# Side-chain replacements in a nanobody against an intestinal fatty acid-binding protein

Our target was the intestinal fatty acid-binding protein of Lacertinae lizards: MAFDGTWKVEKSENYEKFMEAMGINLVKRKLGAHDNLKIIIQQDGNKFTIKESSNFRTIEIVFNLKENFDYSLADGTELHGNWDLKGSQLVGTFNRKDNGKELKALREIEGDEMIQTYVYEGVTAKRIFKRG

Our starting binder was this nanobody: QVQLQESGGGLVQAGGSLRLSCAASGSSISIDAMGWYRQAPGKEREFVAAISRNGYAVYADSVKGRFTISRDNAKNTVYLQMNSLKPEDTAVYYCAVSLNIFSNDAYWGQGTQVTVSS

Backbone model:
Amino acid sequence: MAFDGTWKVEKSENYEKFMEAMGINLVKRKLGAHDNLKIIIQQDGNKFTIKESSNFRTIEIVFNLKENFDYSLADGTELHGNWDLKGSQLVGTFNRKDNGKELKALREIEGDEMIQTYVYEGVTAKRIFKRG
Amino acid sequence: QVQLQESGGGLVQAGGSLRLSCAASGSSISIDAMGWYRQAPGKEREFVAAISRNGYAVYADSVKGRFTISRDNAKNTVYLQMNSLKPEDTAVYYCAVSLNIFSNDAYWGQGTQVTVSS
Repeated sequence: MAFDGTWKVEKSENYEKFMEAMGINLVKRKLGAHDNLKIIIQQDGNKFTIKESSNFRTIEIVFNLKENFDYSLADGTELHGNWDLKGSQLVGTFNRKDNGKELKALREIEGDEMIQTYVYEGVTAKRIFKRG
Repeated sequence: QVQLQESGGGLVQAGGSLRLSCAASGSSISIDAMGWYRQAPGKEREFVAAISRNGYAVYADSVKGRFTISRDNAKNTVYLQMNSLKPEDTAVYYCAVSLNIFSNDAYWGQGTQVTVSS
């Protein structure tokens, strides 16, 4: 499946401003900006198994497309929402449990890169992963 | 409620060394991230270094190779070893901490003066 494999973050765009918009404190933002995030994706039909390894912690999440689940960001922000596969793109629609505000996520494959986009309160950030 | 106390500042000749300490007291069971910022006269406060609970450290480009951040989790204390000091390192140095991974609050110390003479 197109997203299957090991992905390592290569660079990030506007990520510190995104974290600031999310309300993440300046100490955590500096640590997060230099994080060595690795994700391992396995898709079996509608089921995704994703292992996320970062400088903060390692977690494993399992979800089915279009089915809501709970997900914590690396800073501890609690989300409720789902991923859906729309064409060749994974589209994530989540709401924060603490304030109800929407976080949009997008994952798409371009060559040997996976581009992850986040949008929150008008602030857009990208994280660009390479296969590793 | 968290109280932060910096120490170890002072006057030092260029090329010299200082070690700053910041002890957190009254803290809960979970101080997640700790760091150092500095503010020179007439300038904005700027990032120096930060360290995670498990020891992962990041540094501002201007101090890489000269400064080393470390922490003692049992004492809730963060340290900044400053070597090869330059006059441009002159500033008030502030320690900052972030509580547990579910809190986005940050707490600041009162600052300690570092003065590097040429």

Residues are numbered sequentially along each chain, with no antibody scheme. All structures and outcomes here are computed predictions, unverified by measurement.

The site centred on a target helix carrying Leu26, Val27, Lys28, Lys30, Leu31 and His34, with loops around Asn25, Asn55 and Asp75 nearby. The nanobody's framework met target Leu26 and Lys30. Of its binding loops, CDR2 reached target Leu31, His34 and Asn55, and CDR3 hydrogen-bonded to target Asn25 and Lys28. Each step made one replacement in the best design so far, which we will call the parent.

## I51L

The I51L variant showed essentially unchanged predicted binding. Ile51, in CDR2, only grazed target Leu31, and leucine did the same. Binder Ser98 lost its packing against target Lys28, at no apparent cost. The parent kept isoleucine.

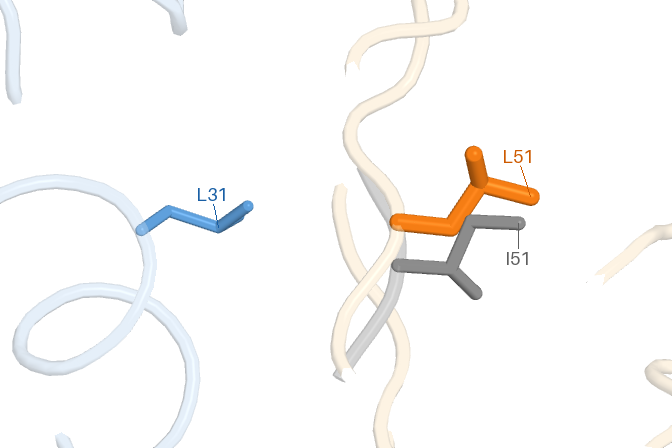
I51L beside target Leu31, with the old side chain in gray, the new one in orange and the target in blue. In every panel, a dashed line is a polar contact in that particular model; a bond that most other predictions lack is treated as absent in the text.

## A106E

Introduced into the binder, A106E gave a lower predicted affinity and was dropped. Ala106, in CDR3, had rested against target Asn25, whereas glutamate left the model without a reliable complex. A charge may be unwelcome so near the target's hydrophobic Leu26 and Val27.

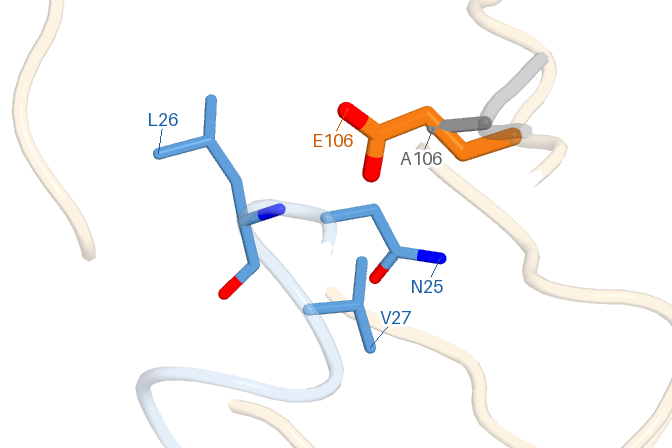
A106E with target Asn25, Leu26 and Val27.

## G35P

The model suggested that G35P left affinity far lower than before. Gly35, in CDR1, lay just within reach of target Val27, and the proline variant could not be placed with confidence. Proline restricts the backbone and removes its amide hydrogen, so it may have disturbed the nanobody's own fold. Glycine stayed.

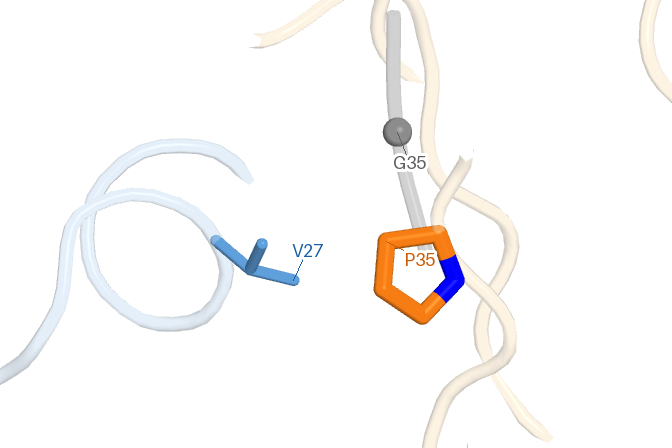
G35P beside target Val27.

## D32N

Our model estimated that D32N diminished binding. Asp32, in CDR1, had brushed target Lys28, while asparagine made no lasting contact, and binder Asn104 came away from target Gly23. Removing the negative charge perhaps cost an attraction to the lysine, which can act without close packing. The parent kept aspartate.

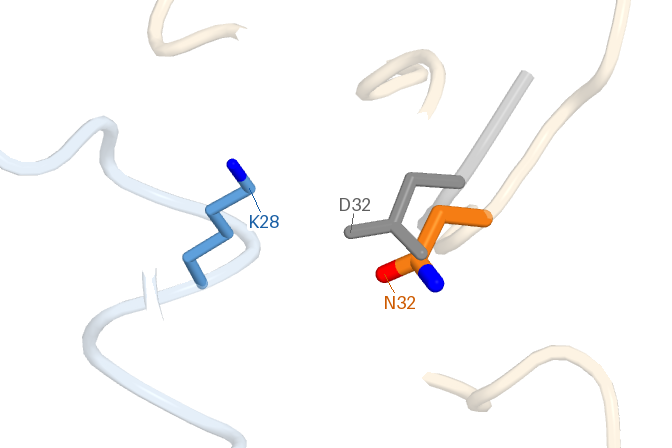
D32N beside target Lys28.

## A50V

A50V appeared inconsequential for predicted binding. Ala50, in CDR2, sat against target Leu31, and valine reached target Lys30 as well. Binder Ser98 gained contact with target Val27, but binder Val58 lost target Leu31. These shifts may have cancelled out, and alanine stayed.

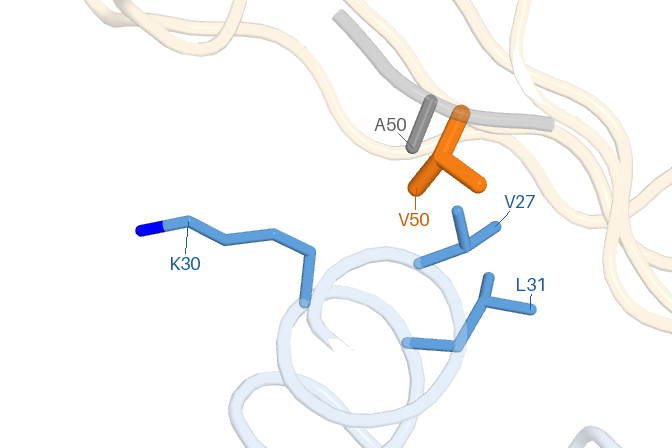
A50V with target Val27, Lys30 and Leu31.

## A50M

The A50M variant showed reduced predicted binding and was set aside. It gave no trustworthy arrangement to compare with alanine's contact on target Leu31. Since valine had been tolerated, the space probably accepted a compact side chain more readily than a long one.

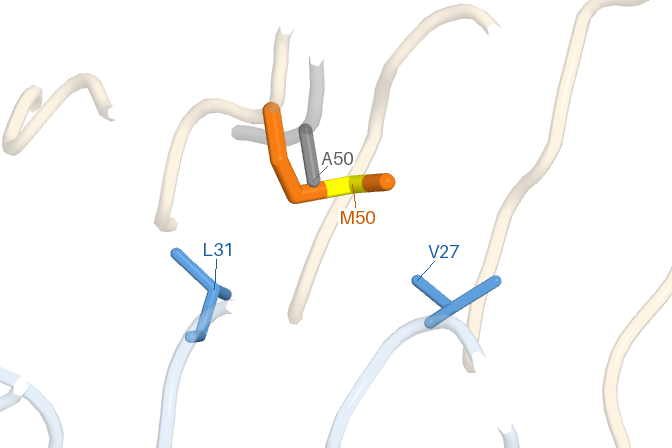
A50M with target Val27 and Leu31.

## A106L

Introduced into the binder, A106L improved the predicted affinity, and this variant became the parent. Where alanine had touched only target Asn25, leucine also covered Leu26 and Val27. Its branched hydrocarbon plausibly suited this greasy start of the helix, as glutamate had not.

Contacts shifted elsewhere too. Binder Ser52 and Asn104 gained hydrogen bonds to the target backbone at Asn55 and Asn25, respectively, and binder Ile101 reached target Arg57. Binder Tyr56 lost its hydrogen bond to target Asn55, and binder Ser98 its packing against target Lys28.

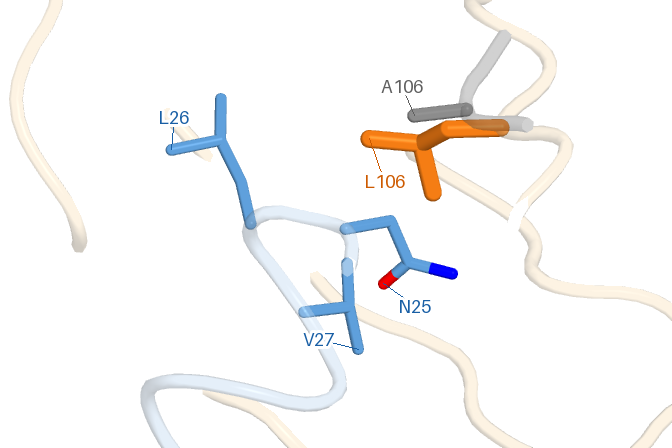
A106L with target Asn25, Leu26 and Val27.

## Y56N

The model suggested that Y56N left affinity higher than before, so it was carried forward with A106L. In the parent, Tyr56 of CDR2 had leaned on target Asn55 and hydrogen-bonded to target Asn36 and the His34 backbone. Asparagine gave up both bonds, kept the packing and bonded to the backbone of target Asn55. A short amide may simply have fitted this loop better than a bulky ring.

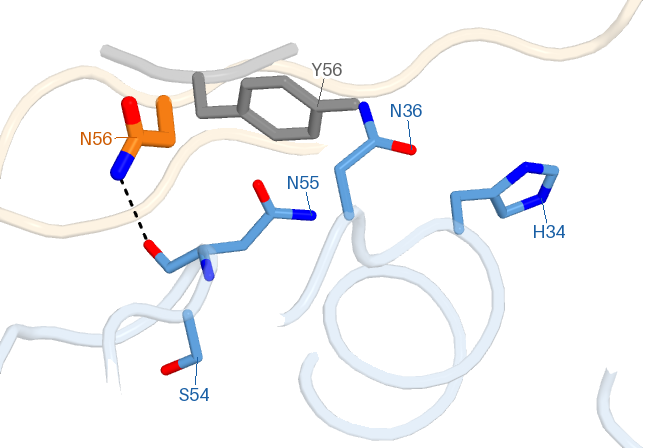
Y56N with target His34, Asn36, Ser54 and Asn55.

## S52L

Our model estimated that S52L weakened binding. Ser52, in CDR2, had touched target Leu31 and hydrogen-bonded to the target's Asn55 backbone. Leucine lay against target Leu31, Asn55 and Phe56, but had no hydroxyl to make that bond. Elsewhere, binder Asn54 and Asn100 gained hydrogen bonds, while binder Phe102 left target Glu78. Broader packing apparently could not make up for the serine's bond, and serine stayed.

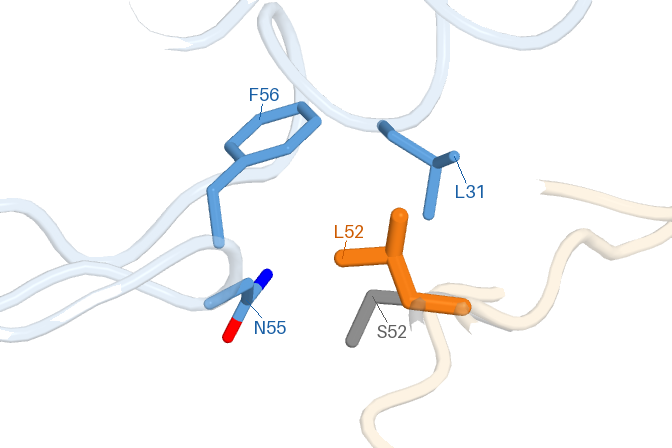
S52L with target Leu31, Asn55 and Phe56.

## A33P

A33P appeared beneficial to predicted binding, and it joined A106L and Y56N in the parent. Ala33, in CDR1, had scarcely reached target Val27 and Leu31. The proline ring settled against both, and against target Lys28. It probably filled a gap along the helix, and may also have stiffened the binder's loop.

Meanwhile, binder Ser52 traded target Leu31 for Phe56, binder Asn56 added a hydrogen bond to the target's Ser54 backbone, and binder Ile101 met target Asp75.

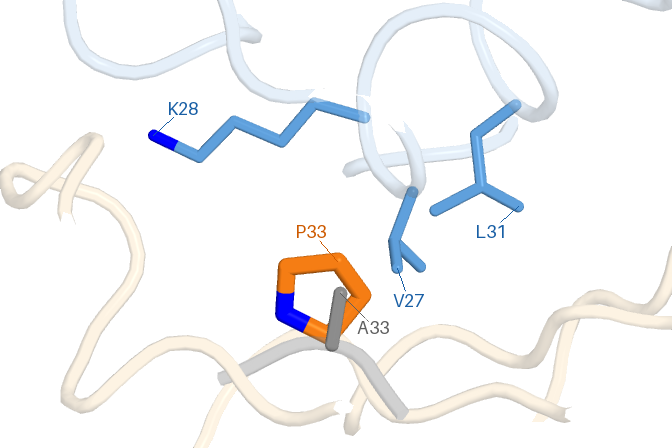
A33P with target Val27, Lys28 and Leu31.

## L106H

The L106H variant showed weaker binding in the model. In this parent, Leu106 lay against target Asn25 and Val27, and histidine kept only Asn25. Several contacts shifted elsewhere, including new packing between binder Tyr37 and target Leu26. The simplest reading was that a polar ring made a poor partner for the target's valine. Leucine was retained.

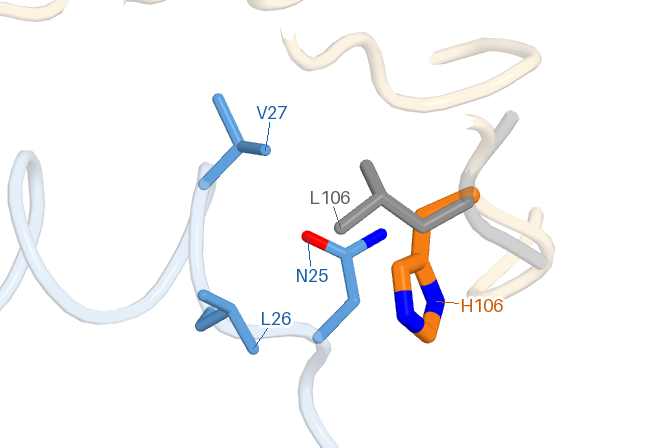
L106H with target Asn25, Leu26 and Val27.

## G35Y

Introduced into the binder, G35Y severely compromised predicted affinity and was discarded. Glycine had made only glancing contact with target Val27, and tyrosine yielded no dependable complex to inspect. With proline and tyrosine both so costly, this position probably had little room to spare, although the contacts could not establish the cause.

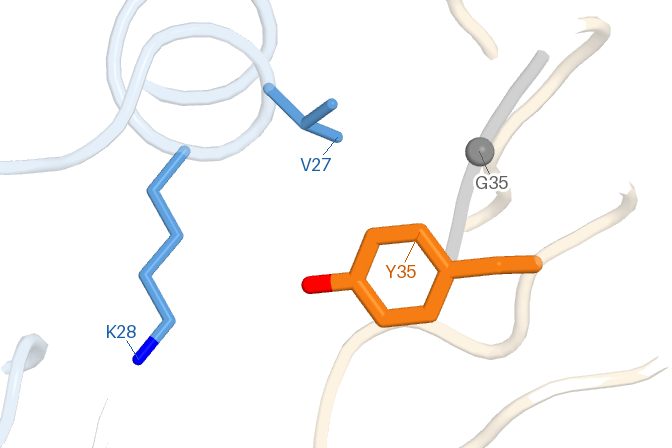
G35Y with target Val27 and Lys28.

## L106D

The model suggested that L106D left affinity lower than the parent's, so leucine stayed. Like histidine, aspartate held on to target Asn25 but lost Val27. Binder Tyr37 and Ser98 gained packing along the helix, while binder Ala50 lost target Leu31 and binder Asn104 its hydrogen bond to target Lys28. Together with glutamate and histidine, this pointed to a preference for a hydrophobic side chain at position 106.

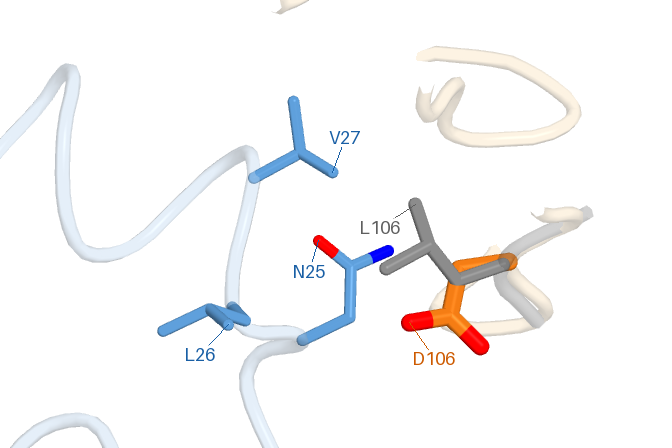
L106D with target Asn25, Leu26 and Val27.

## S52G

Our model estimated that S52G diminished binding. Serine had bonded to the target's Asn55 backbone and rested against target Phe56, whereas glycine merely skimmed target Leu31 and Asn55. Binder Asn56 also lost its bond to the target's Asn55 backbone, though binder Asn54 gained one at target Ser54. A larger and a smaller residue had now both fallen short, suggesting that the hydroxyl mattered. The parent kept serine.

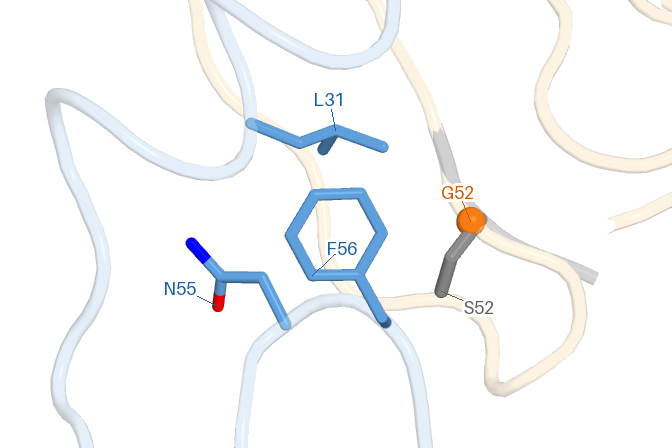
S52G with target Leu31, Asn55 and Phe56.

## F102Y

F102Y appeared to make little difference to predicted binding. Phe102, in CDR3, lay against target Gly76 and Glu78, and tyrosine kept only Gly76. The Glu78 contact therefore seemed dispensable, and the added hydroxyl found no partner. Phenylalanine stayed.

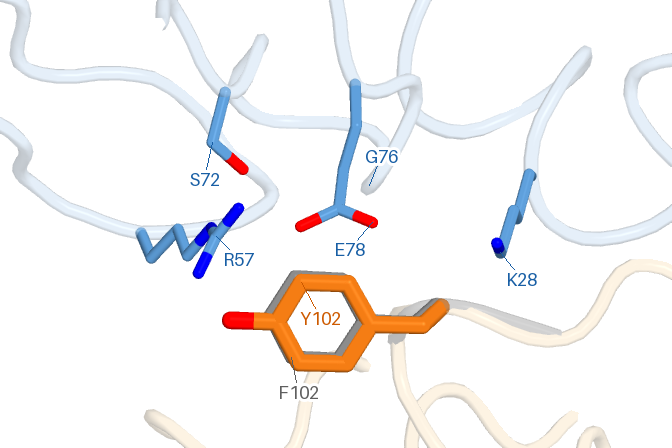
F102Y with target Lys28, Arg57, Ser72, Gly76 and Glu78.

## I101T

The I101T variant showed greatly reduced predicted binding and was not kept. Ile101, in CDR3, had pressed against target Arg57 and Asp75 while its backbone hydrogen-bonded to target Lys28. Threonine made only faint contact with target Lys28, Asp75 and Gly76. Binder Ser52 also lost target Phe56, although binder Leu106 regained target Leu26.

Even charged residues offer carbon surfaces for packing. Isoleucine's bulk probably used these and held its own backbone in place for the lysine, which the smaller, more polar threonine seemed unable to do.

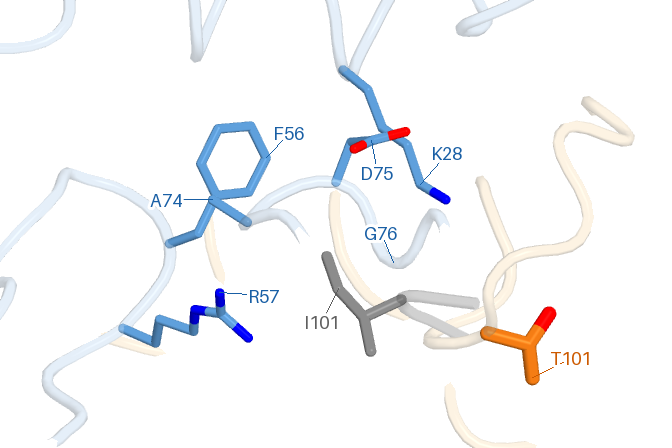
I101T with target Lys28, Arg57, Asp75, Gly76 and their neighbours.

## The design with A33P, Y56N and A106L

The best design carried these three replacements, and its predicted binding was far better than at the start, with a confidently modelled interface.

Its sequence was: QVQLQESGGGLVQAGGSLRLSCAASGSSISIDPMGWYRQAPGKEREFVAAISRNGNAVYADSVKGRFTISRDNAKNTVYLQMNSLKPEDTAVYYCAVSLNIFSNDLYWGQGTQVTVSS

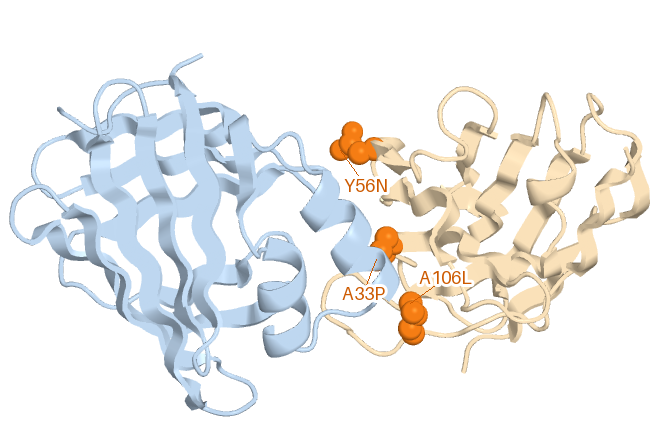
The whole complex, with the target in pale blue, the binder in pale orange and the side chains of A33P, Y56N and A106L as orange spheres.

## What this target wanted from a binder

Along the target helix, the predictions favored hydrophobic side chains of fitting size. Binder Pro33 and Leu106 both met target Val27, and a compact alanine or valine at binder position 50 met target Leu31. Binder Tyr37, Phe47, Val58 and Trp108 also contacted the helix, but were never varied.

At the target's Ser54 and Asn55, the predictions favored short polar side chains that could hydrogen-bond to the backbone, namely binder Ser52 and Asn56. Around target Lys28, they favored keeping the binder's acidic Asp32 and especially its bulky, nonpolar Ile101, while either phenylalanine or tyrosine served at position 102.

Within the binder, they argued against acids or histidine at 106, a long side chain at 50 and removing the hydroxyl at 52. The heaviest predicted penalties came from putting proline or tyrosine in place of Gly35, and threonine in place of Ile101.